Recognition of a Dyadobacter DUF2442 protein by an antibody Fv

A lone histidine lies among the strand residues at this site on a DUF2442 domain-containing protein from Dyadobacter, with aspartates nearby and helices and loops around it. The binder is an antibody Fv, numbered sequentially along each chain. All structures here are computer models, and every effect on binding is predicted from their interfaces rather than measured.

Target sequence: MIDIADDLDRMILDSGLQIRHFGFARDLDLALFILTNKRVITRSLSSFPDLKKAEDYDLDQYRISEMGIHWPELDVDISLRGLLQEEKVLTK

Starting antibody: VH: QVQLKQSGAELVRPGASVKLSCKASGYTIAFFAFNWLKKRPGQGLEWIARINPYDGYIYYNENFKDKATLTAEKSSSNVYMQLSSLTSEDSAVYFCARQYWPYAYRGGGPLDVWGTGTTVTVSS VL: DIVMTQSQKFMSTSGGDRVSITCKTSQNVGDAVAWFQQKPGQSPKLLIYSASKRHTGVSDRFTGSGSGTEFIFTISYAQSEDLADYFCHQYYRNRQTFGAGTKLELK

Predicted complex (target, then binder):
Amino acid sequence: MIDIADDLDRMILDSGLQIRHFGFARDLDLALFILTNKRVITRSLSSFPDLKKAEDYDLDQYRISEMGIHWPELDVDISLRGLLQEEKVLTK
Amino acid sequence: QVQLKQSGAELVRPGASVKLSCKASGYTIAFFAFNWLKKRPGQGLEWIARINPYDGYIYYNENFKDKATLTAEKSSSNVYMQLSSLTSEDSAVYFCARQYWPYAYRGGGPLDVWGTGTTVTVSS
Amino acid sequence: DIVMTQSQKFMSTSGGDRVSITCKTSQNVGDAVAWFQQKPGQSPKLLIYSASKRHTGVSDRFTGSGSGTEFIFTISYAQSEDLADYFCHQYYRNRQTFGAGTKLELK
Repeated sequence: MIDIADDLDRMILDSGLQIRHFGFARDLDLALFILTNKRVITRSLSSFPDLKKAEDYDLDQYRISEMGIHWPELDVDISLRGLLQEEKVLTK
Repeated sequence: QVQLKQSGAELVRPGASVKLSCKASGYTIAFFAFNWLKKRPGQGLEWIARINPYDGYIYYNENFKDKATLTAEKSSSNVYMQLSSLTSEDSAVYFCARQYWPYAYRGGGPLDVWGTGTTVTVSS
Repeated sequence: DIVMTQSQKFMSTSGGDRVSITCKTSQNVGDAVAWFQQKPGQSPKLLIYSASKRHTGVSDRFTGSGSGTEFIFTISYAQSEDLADYFCHQYYRNRQTFGAGTKLELK
């Protein structure tokens, strides 16, 4: 679960990799996390129930940090390292 | 080894302020959040606030927003909590604890490393 | 707030017996529950996280189970060194909350 956490976190910090933008398409059940290196992480919007049920306006009210992406009004935080680690598991 | 070293015990007067410190060692990292917690005898722990020392982003427990102020010194891996307008209700042991973000959603993880605690005694 | 309720404030052991502590939550918290041990004068120690996963170095005598709104923490063979306070913690929401604790005492 966290065996590679420090190495992954260090790599993210050293490279400056961050989430830059969030997009969504409700009719396709899509959440899009666009990274600073132009890579896109695609997830089901349904994977984030508090985001799925929120209004479009509220989904646009996010903040970016070194740790990930945050919706203070929705009490939702999504970590970049968590997204990347899950991507590795899904591609196995 | 990751350690959280907390400042020493405080004996303070009602109405005063106190500043507690928590120094991380073993790691200086952007991806751990640091929490402050309050423990009084016979009561459960109360979560006060969380700060990311890398960018200074803070989440406060609403019940403590007028009592506690968190700051961080990224260069020294220090996190601070100032408690203001002290009363006997503030007499407690205060802990710092780090929180790792291993998951994408509901990214807060368990509080895996705790400081040794700082006892604050508010005297008459 | 998500209220974490430990119905028993005290529990007794004769040593060698099985001890189970229940934590009920006022809202569904998935599996985002941890269990801590705290001895007098010491900081809390993480034993169980994600409802059932043992933290590194924790004896397999300690187990956790449950999801949603009801969680159980079990010590399979209670020892004298297990006499402590035990409490649950939810980290499902940023506003984190804790159970009031259950003190394990010698019968």

The starting antibody is the first reference, meaning the best design so far. Its third heavy-chain loop lies along target Asp77 and Ser79, while light-chain Arg93 and Asn94 meet target Asp50, Asp75 and Asp77.

The first design has methionine in place of heavy-chain Tyr100 and arginine in place of heavy-chain Tyr105. It is expected to be a weaker binder. Tyr100 had hydrogen-bonded to target Asp9 and Arg81, and Tyr105 had rested against Phe48 and Pro49 while bonding to Asp50. The variant cannot be placed reliably, so its new contacts are unknown.

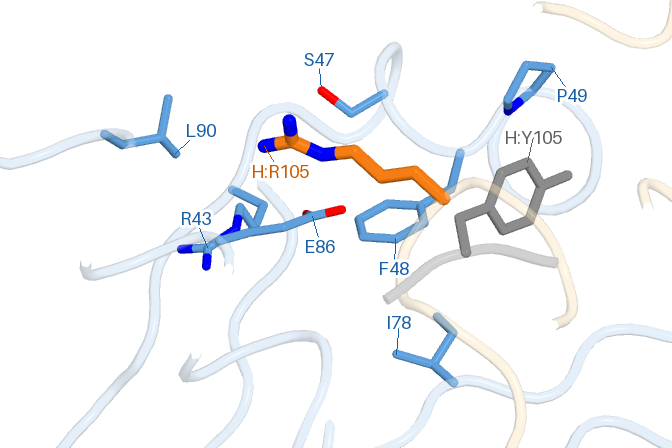
Heavy-chain arginine (orange) in place of Tyr105 (gray), with target Arg43, Phe48, Pro49 and Glu86 in blue. Each close-up shows one of several predicted models, with close polar atoms joined by dashes; some don't hold up in repeat predictions, and the text doesn't count them.

Tryptophan in place of heavy-chain Pro102, with histidine in place of light-chain Gln96, is expected to reduce affinity. The proline had only grazed target Arg81 and Gly82, and the glutamine had no lasting contact. With no trustworthy model of the new complex, the cause remains open.

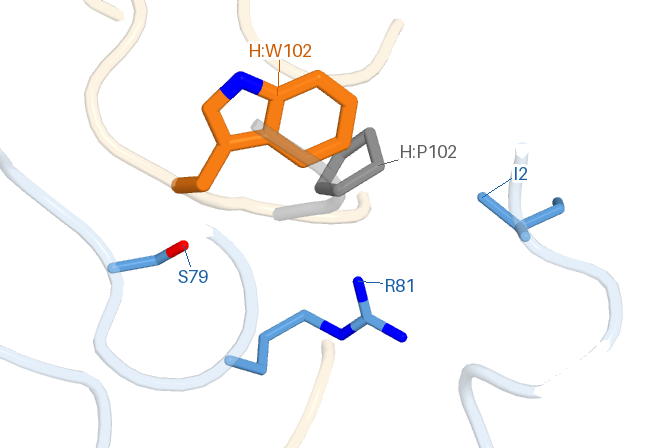
Heavy-chain tryptophan in place of Pro102, overlaid on the earlier pose, with target Ile2, Ser79 and Arg81.

The next design puts leucine in place of heavy-chain Tyr54 and glutamate in place of both heavy-chain Tyr100 and light-chain Tyr49. Affinity is expected to fall. These rings had touched target Glu66, Ile2 and Met1, respectively. The new pose is uncertain, but a carboxylate at heavy-chain 100 may sit poorly near target Asp9.

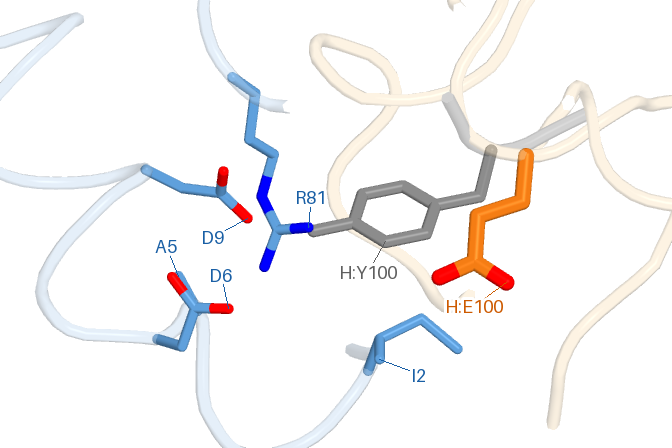
Heavy-chain glutamate in place of Tyr100, with target Ile2, Asp6, Asp9 and Arg81.

With leucine in place of heavy-chain Ala104 and isoleucine in place of light-chain Lys53, predicted affinity is about unchanged. Alanine had fitted against target Gly82 and Leu83 and made a backbone hydrogen bond with Ser79, whereas leucine merely brushes the area. A new bond from heavy-chain Asp55 to target Ser65 may compensate. Light-chain 53 stays off the interface, and the reference stands.

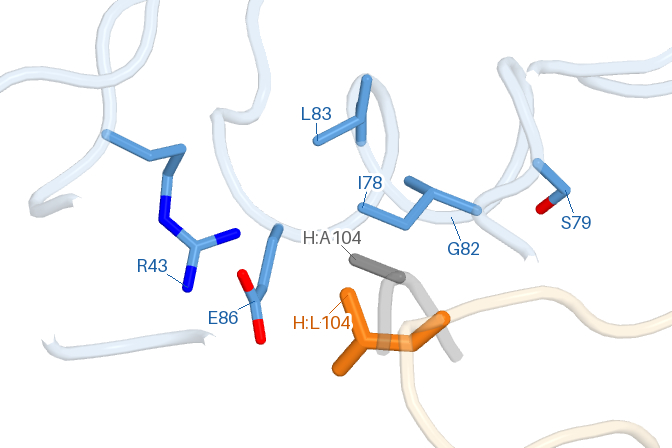
Heavy-chain leucine in place of Ala104, with target Ser79, Gly82, Leu83 and Glu86.

Lysine in place of heavy-chain Gly26 and proline in place of heavy-chain Tyr100 are together expected to enhance affinity. Neither new residue holds a contact, and the tyrosine's hydrogen bonds are gone. The antibody shifts, bringing heavy-chain Ala30 onto target Leu13 and Asp55 onto target Ser65, while Trp101 leaves target Met67, His70 and Asp77. Proline may favor a different loop shape, but the contacts do not clearly explain the gain. This design becomes the reference.

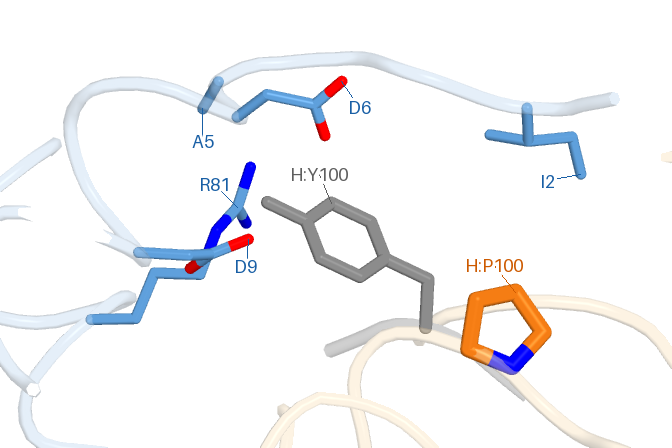
Heavy-chain proline in place of Tyr100, with target Ile2, Asp9 and Arg81.

Phenylalanine in place of heavy-chain Ala33, with valine in place of light-chain His55, is expected to leave affinity much as it is. The histidine had touched target Met1; neither newcomer engages the target. In a shifted pose, heavy-chain Trp101 trades target Arg81 for Met67 and Gly68, perhaps an even exchange. Neither mutation is kept at this point.

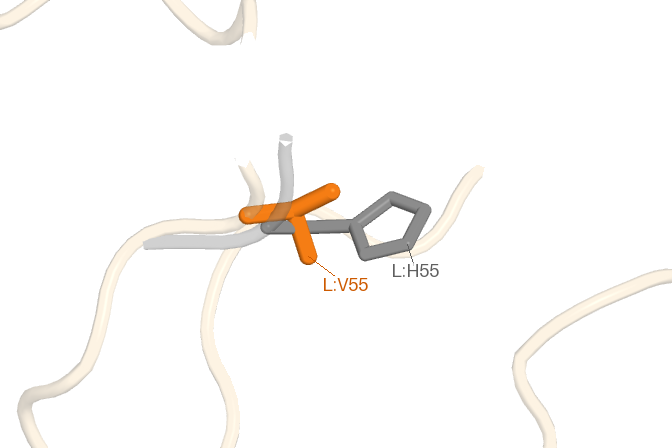
Light-chain valine in place of His55, with the old binder overlaid on the new pose and no target residue close enough to draw.

A design with leucine in place of both heavy-chain Phe31 and light-chain Tyr49 is expected to bind more weakly. Phe31 had spanned target Asp9, Leu13 and Met67, but its replacement meets Ala5 and Arg81 as the pose moves. The light-chain leucine loses the tyrosine's contact with target Ile2. Broad rings may cover these largely nonpolar surfaces better.

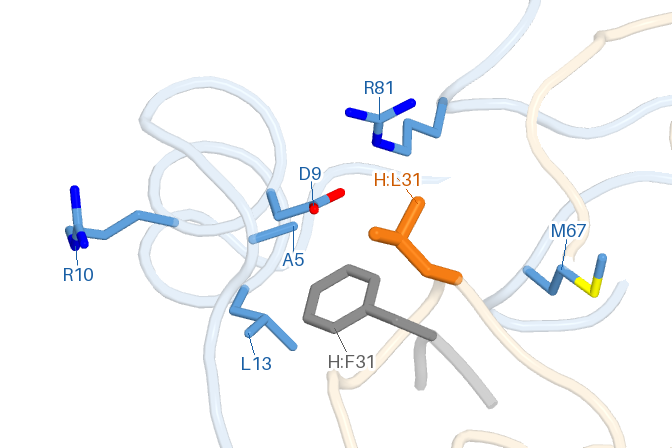
Heavy-chain leucine in place of Phe31, with target Ala5, Asp9, Leu13, Met67 and Arg81.

Leucine in place of heavy-chain Asp55 and glutamate in place of light-chain Arg93 are expected to reduce affinity sharply. The aspartate's hydrogen bond to target Ser65 disappears, and leucine lies against His70 in an altered pose. The arginine's salt bridge to target Asp50 also goes. Reversing a charge beside an acidic surface is plausibly costly, although either mutation could dominate.

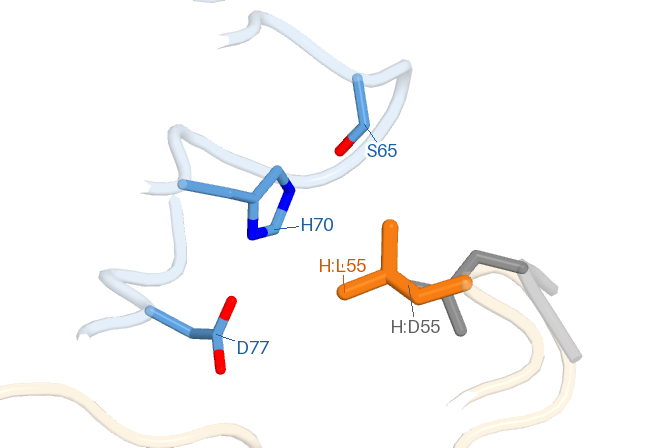
Heavy-chain leucine in place of Asp55, with the old binder overlaid on the new pose, near target Ser65, His70 and Asp77.

On the heavy chain, valine in place of Phe32, phenylalanine in place of Ala33 and leucine in place of Pro100 yield a design expected to be a stronger binder. None of these positions touches the target steadily, before or after. The effect seems indirect: the pose adjusts so that heavy-chain Phe31 reaches target Ser79, Tyr57 reaches target Ser65 and Trp101 regains target Met67. All three mutations enter the reference.

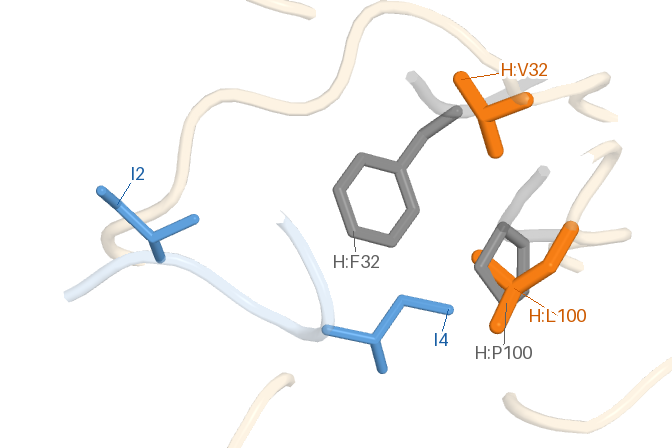
Heavy-chain leucine in place of Pro100 and valine in place of Phe32, with target Ile2 and Ile4.

Serine in place of heavy-chain Gly108, paired with valine in place of light-chain His55, is expected to enhance affinity. In this background the histidine had no steady partner, whereas valine meets target Met1, and heavy-chain Leu100 now touches Ile2. Nonpolar side chains suit this hydrophobic amino terminus, though the serine, which makes no contact, could help through loop shape. Both are carried forward.

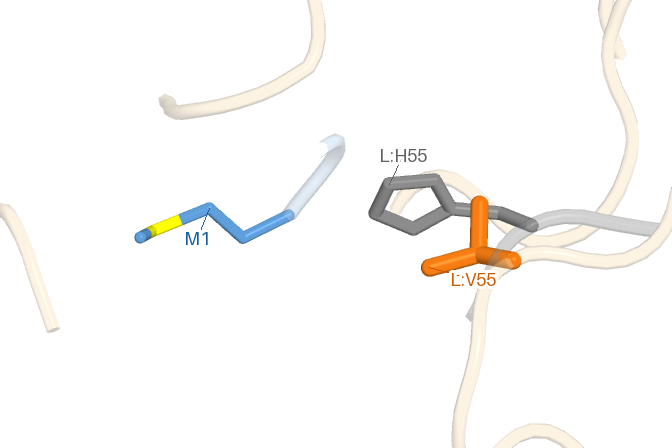
Light-chain valine in place of His55, with target Met1.

Tryptophan in place of heavy-chain Tyr59 and phenylalanine in place of heavy-chain Tyr103 are expected to make a weaker binder. Tryptophan leans more fully on target Pro72, and phenylalanine preserves the backbone hydrogen bond to Ser79. However, heavy-chain Trp101 loses its bond to the target Asp77 backbone, which may outweigh the added contact.

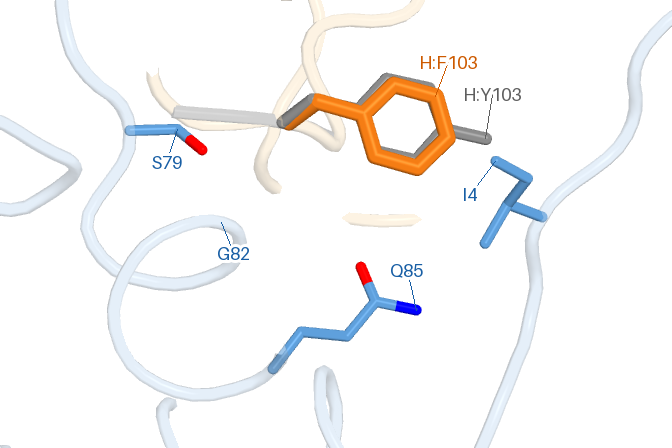
Heavy-chain phenylalanine in place of Tyr103, with target Ile4, Ser79, Gly82 and Gln85.

With glycine in place of heavy-chain Tyr57 and lysine in place of light-chain Asn94, a large drop in affinity is expected. Glycine leaves nothing to cover target His70. Lysine forms salt bridges with target Asp75 and Asp77, replacing the asparagine's hydrogen bonds to them. Complementary charge apparently cannot make up for the missing ring, the lost bonds, or both.

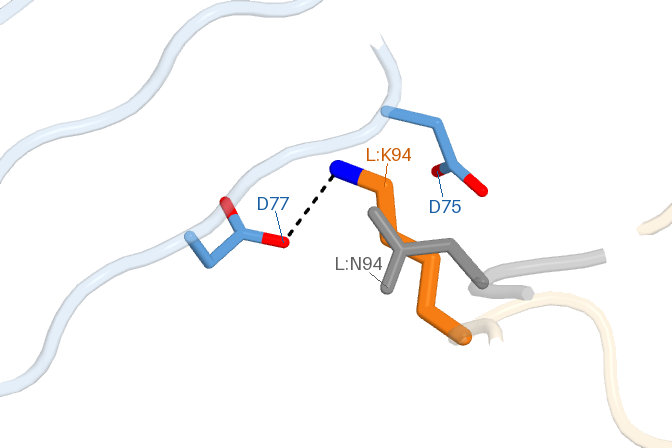
Light-chain lysine in place of Asn94, with target Asp75 and Asp77.

Alanine in place of heavy-chain Tyr105, alongside histidine in place of light-chain Tyr92, is expected to reduce affinity. Alanine still reaches target Phe48 but no longer Pro49, and light-chain 92 only skims Asp75 either way. Salt bridges from heavy-chain Arg106 to target Asp50 and from light-chain Arg93 to target Asp75 also lapse, so the cost may extend beyond the lost ring.

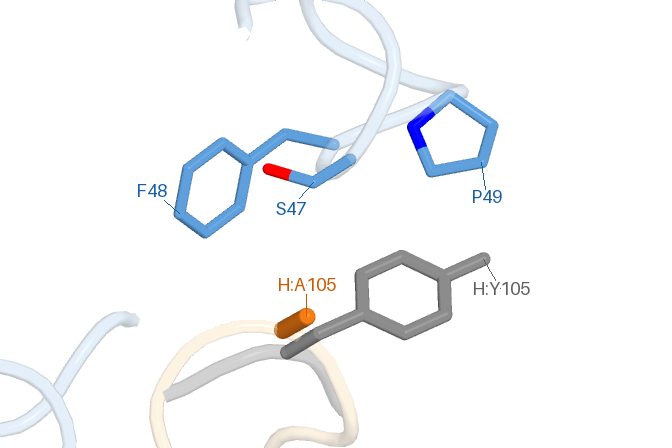
Heavy-chain alanine in place of Tyr105, with target Ser47, Phe48 and Pro49.

A design with phenylalanine in place of heavy-chain Arg50 and threonine in place of heavy-chain Tyr105 is expected to be a stronger binder. Threonine gives up target Pro49 but fits against Ser47 and Phe48 and hydrogen-bonds to Glu86 through both side chain and backbone. Its short reach and hydroxyl probably suit this spot. The arginine's salt bridge to target Asp77 is lost, while heavy-chain Phe33 settles onto His70 and Asp77. The pair joins the reference.

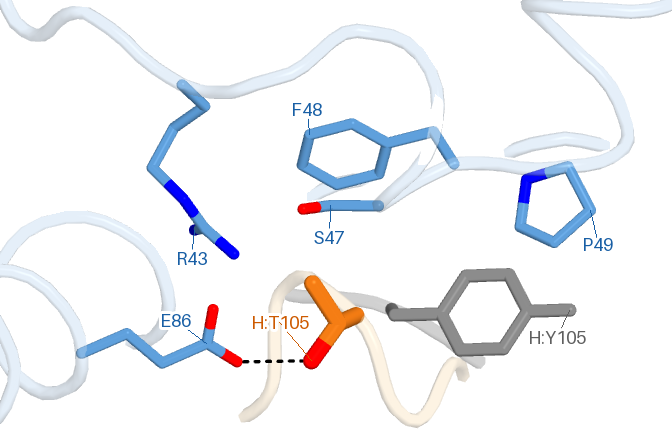
Heavy-chain threonine in place of Tyr105, with target Ser47, Phe48, Pro49 and Glu86.

Arginine in place of Gln99, glutamate in place of Pro102 and tyrosine in place of Thr105, all on the heavy chain, are expected to lower affinity. Proline had nestled against target Ile4 and Arg81, with backbone bonds to Arg81 and Gly82; glutamate makes only glancing contact. Tyrosine recovers target Pro49 and Asp50 but abandons Glu86, and position 99 touches nothing. The loop's looser hold on this helix is a likely cause.

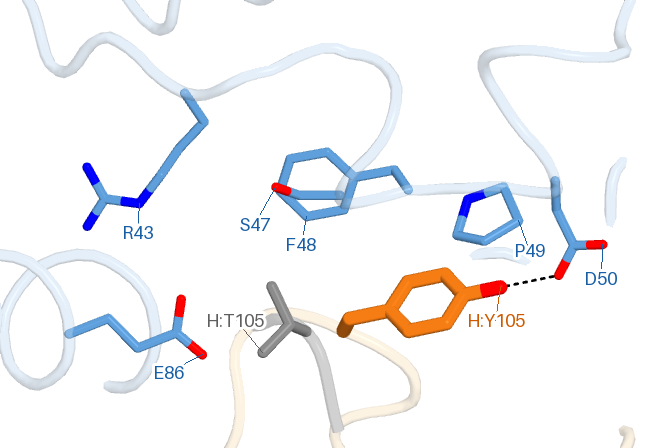
Heavy-chain tyrosine in place of Thr105, with target Phe48, Pro49, Asp50 and Glu86.

For tryptophan in place of heavy-chain Pro102 and glycine in place of heavy-chain Tyr103, little change in affinity is expected. Tryptophan lies against target Ala5 and Arg81 without the proline's backbone bonds. Glycine keeps the tyrosine's backbone bonds to target Ser79, suggesting that the main chain matters more than the ring here. The reference is retained.

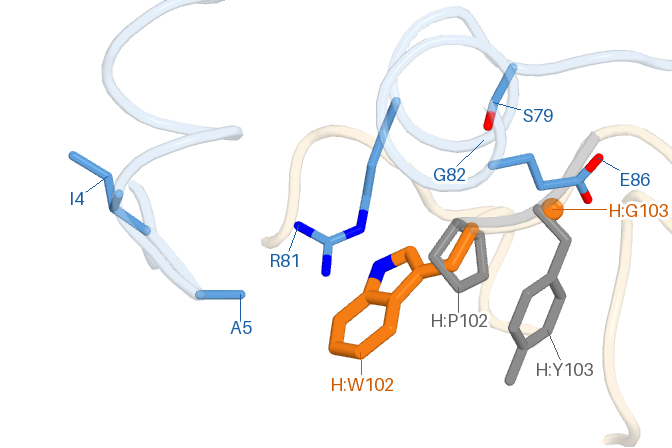
Heavy-chain tryptophan in place of Pro102 and glycine in place of Tyr103, with target Ala5, Ser79 and Arg81.

Methionine in place of both heavy-chain Tyr103 and light-chain Arg93 is expected to give a weaker binder. The heavy-chain methionine touches target Glu86 but loses the backbone bonds to Ser79. The light-chain one stays against target Asp75 and avoids the arginine's like-charge approach to Lys53, yet cannot form a salt bridge with Asp50. Either polar loss could be responsible.

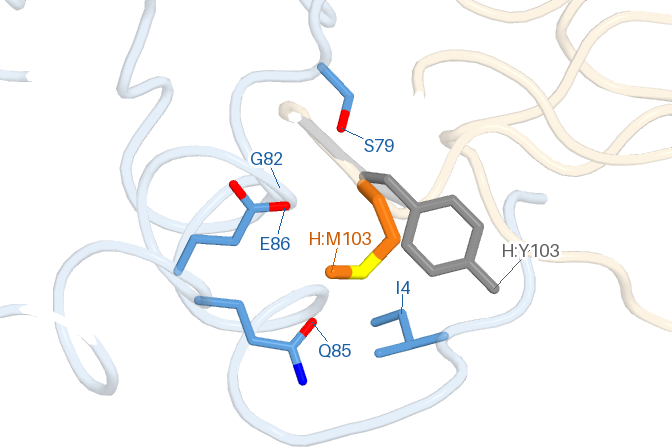
Heavy-chain methionine in place of Tyr103, with target Ser79, Gly82 and Glu86.

Serine in place of both heavy-chain Asn52 and heavy-chain Leu100 is expected to reduce affinity greatly. Position 52 only grazes target Met67 before and after. At 100, serine loses the leucine's contacts with target Ile2 and Ile4, and neighboring heavy-chain Pro102 loses its bond to target Arg81. The small polar side chain probably leaves a hydrophobic patch uncovered.

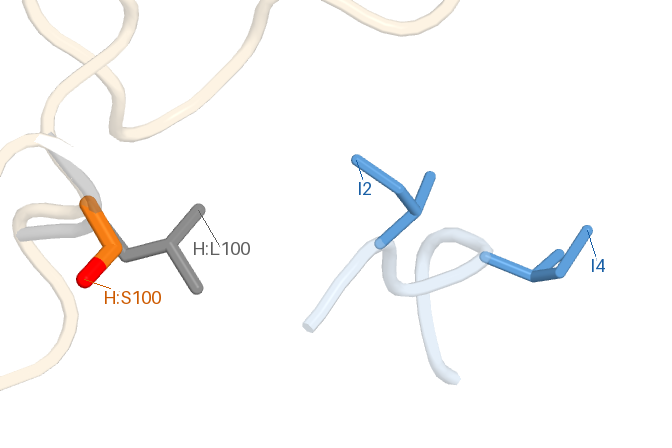
Heavy-chain serine in place of Leu100, with target Ile2 and Ile4.

The best design overall is the reference that acquired heavy-chain Phe50 and Thr105. It also carries heavy-chain Lys26, Val32, Phe33, Leu100 and Ser108, and light-chain Val55. Its interface is modelled with confidence, and it is expected to be a much stronger binder than the starting antibody.

Final antibody: VH: QVQLKQSGAELVRPGASVKLSCKASKYTIAFVFFNWLKKRPGQGLEWIAFINPYDGYIYYNENFKDKATLTAEKSSSNVYMQLSSLTSEDSAVYFCARQLWPYATRGSGPLDVWGTGTTVTVSS VL: DIVMTQSQKFMSTSGGDRVSITCKTSQNVGDAVAWFQQKPGQSPKLLIYSASKRVTGVSDRFTGSGSGTEFIFTISYAQSEDLADYFCHQYYRNRQTFGAGTKLELK

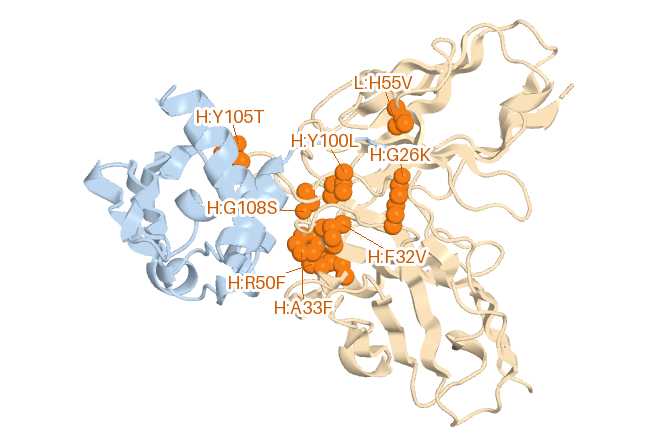
The whole final complex, with the target pale blue, the binder pale orange and side chains that differ from the start as orange spheres.

The predictions favor a third heavy-chain loop that lays Trp101 across target Met67, His70 and Asp77 and makes backbone bonds to Ser79, Arg81 and Gly82. Around it, they favor aromatic rings at heavy-chain 31, 33 and 57, and nonpolar side chains at heavy-chain 100 and light-chain 55 for the target's amino terminus. The preferred polar partners are heavy-chain Thr105 for target Glu86, heavy-chain Asp55 for target Ser65, and light-chain Arg93 and Asn94 for the target's aspartates.

Changes to avoid, by the same predictions, include serine or glutamate at heavy-chain 100, removal of the positive charge at light-chain 93, loss of the rings at heavy-chain 31 and 57, and anything that breaks the backbone bonds to target Ser79. Because every design changes several residues at once, each preference is an inference, and its value may depend on the surrounding loops.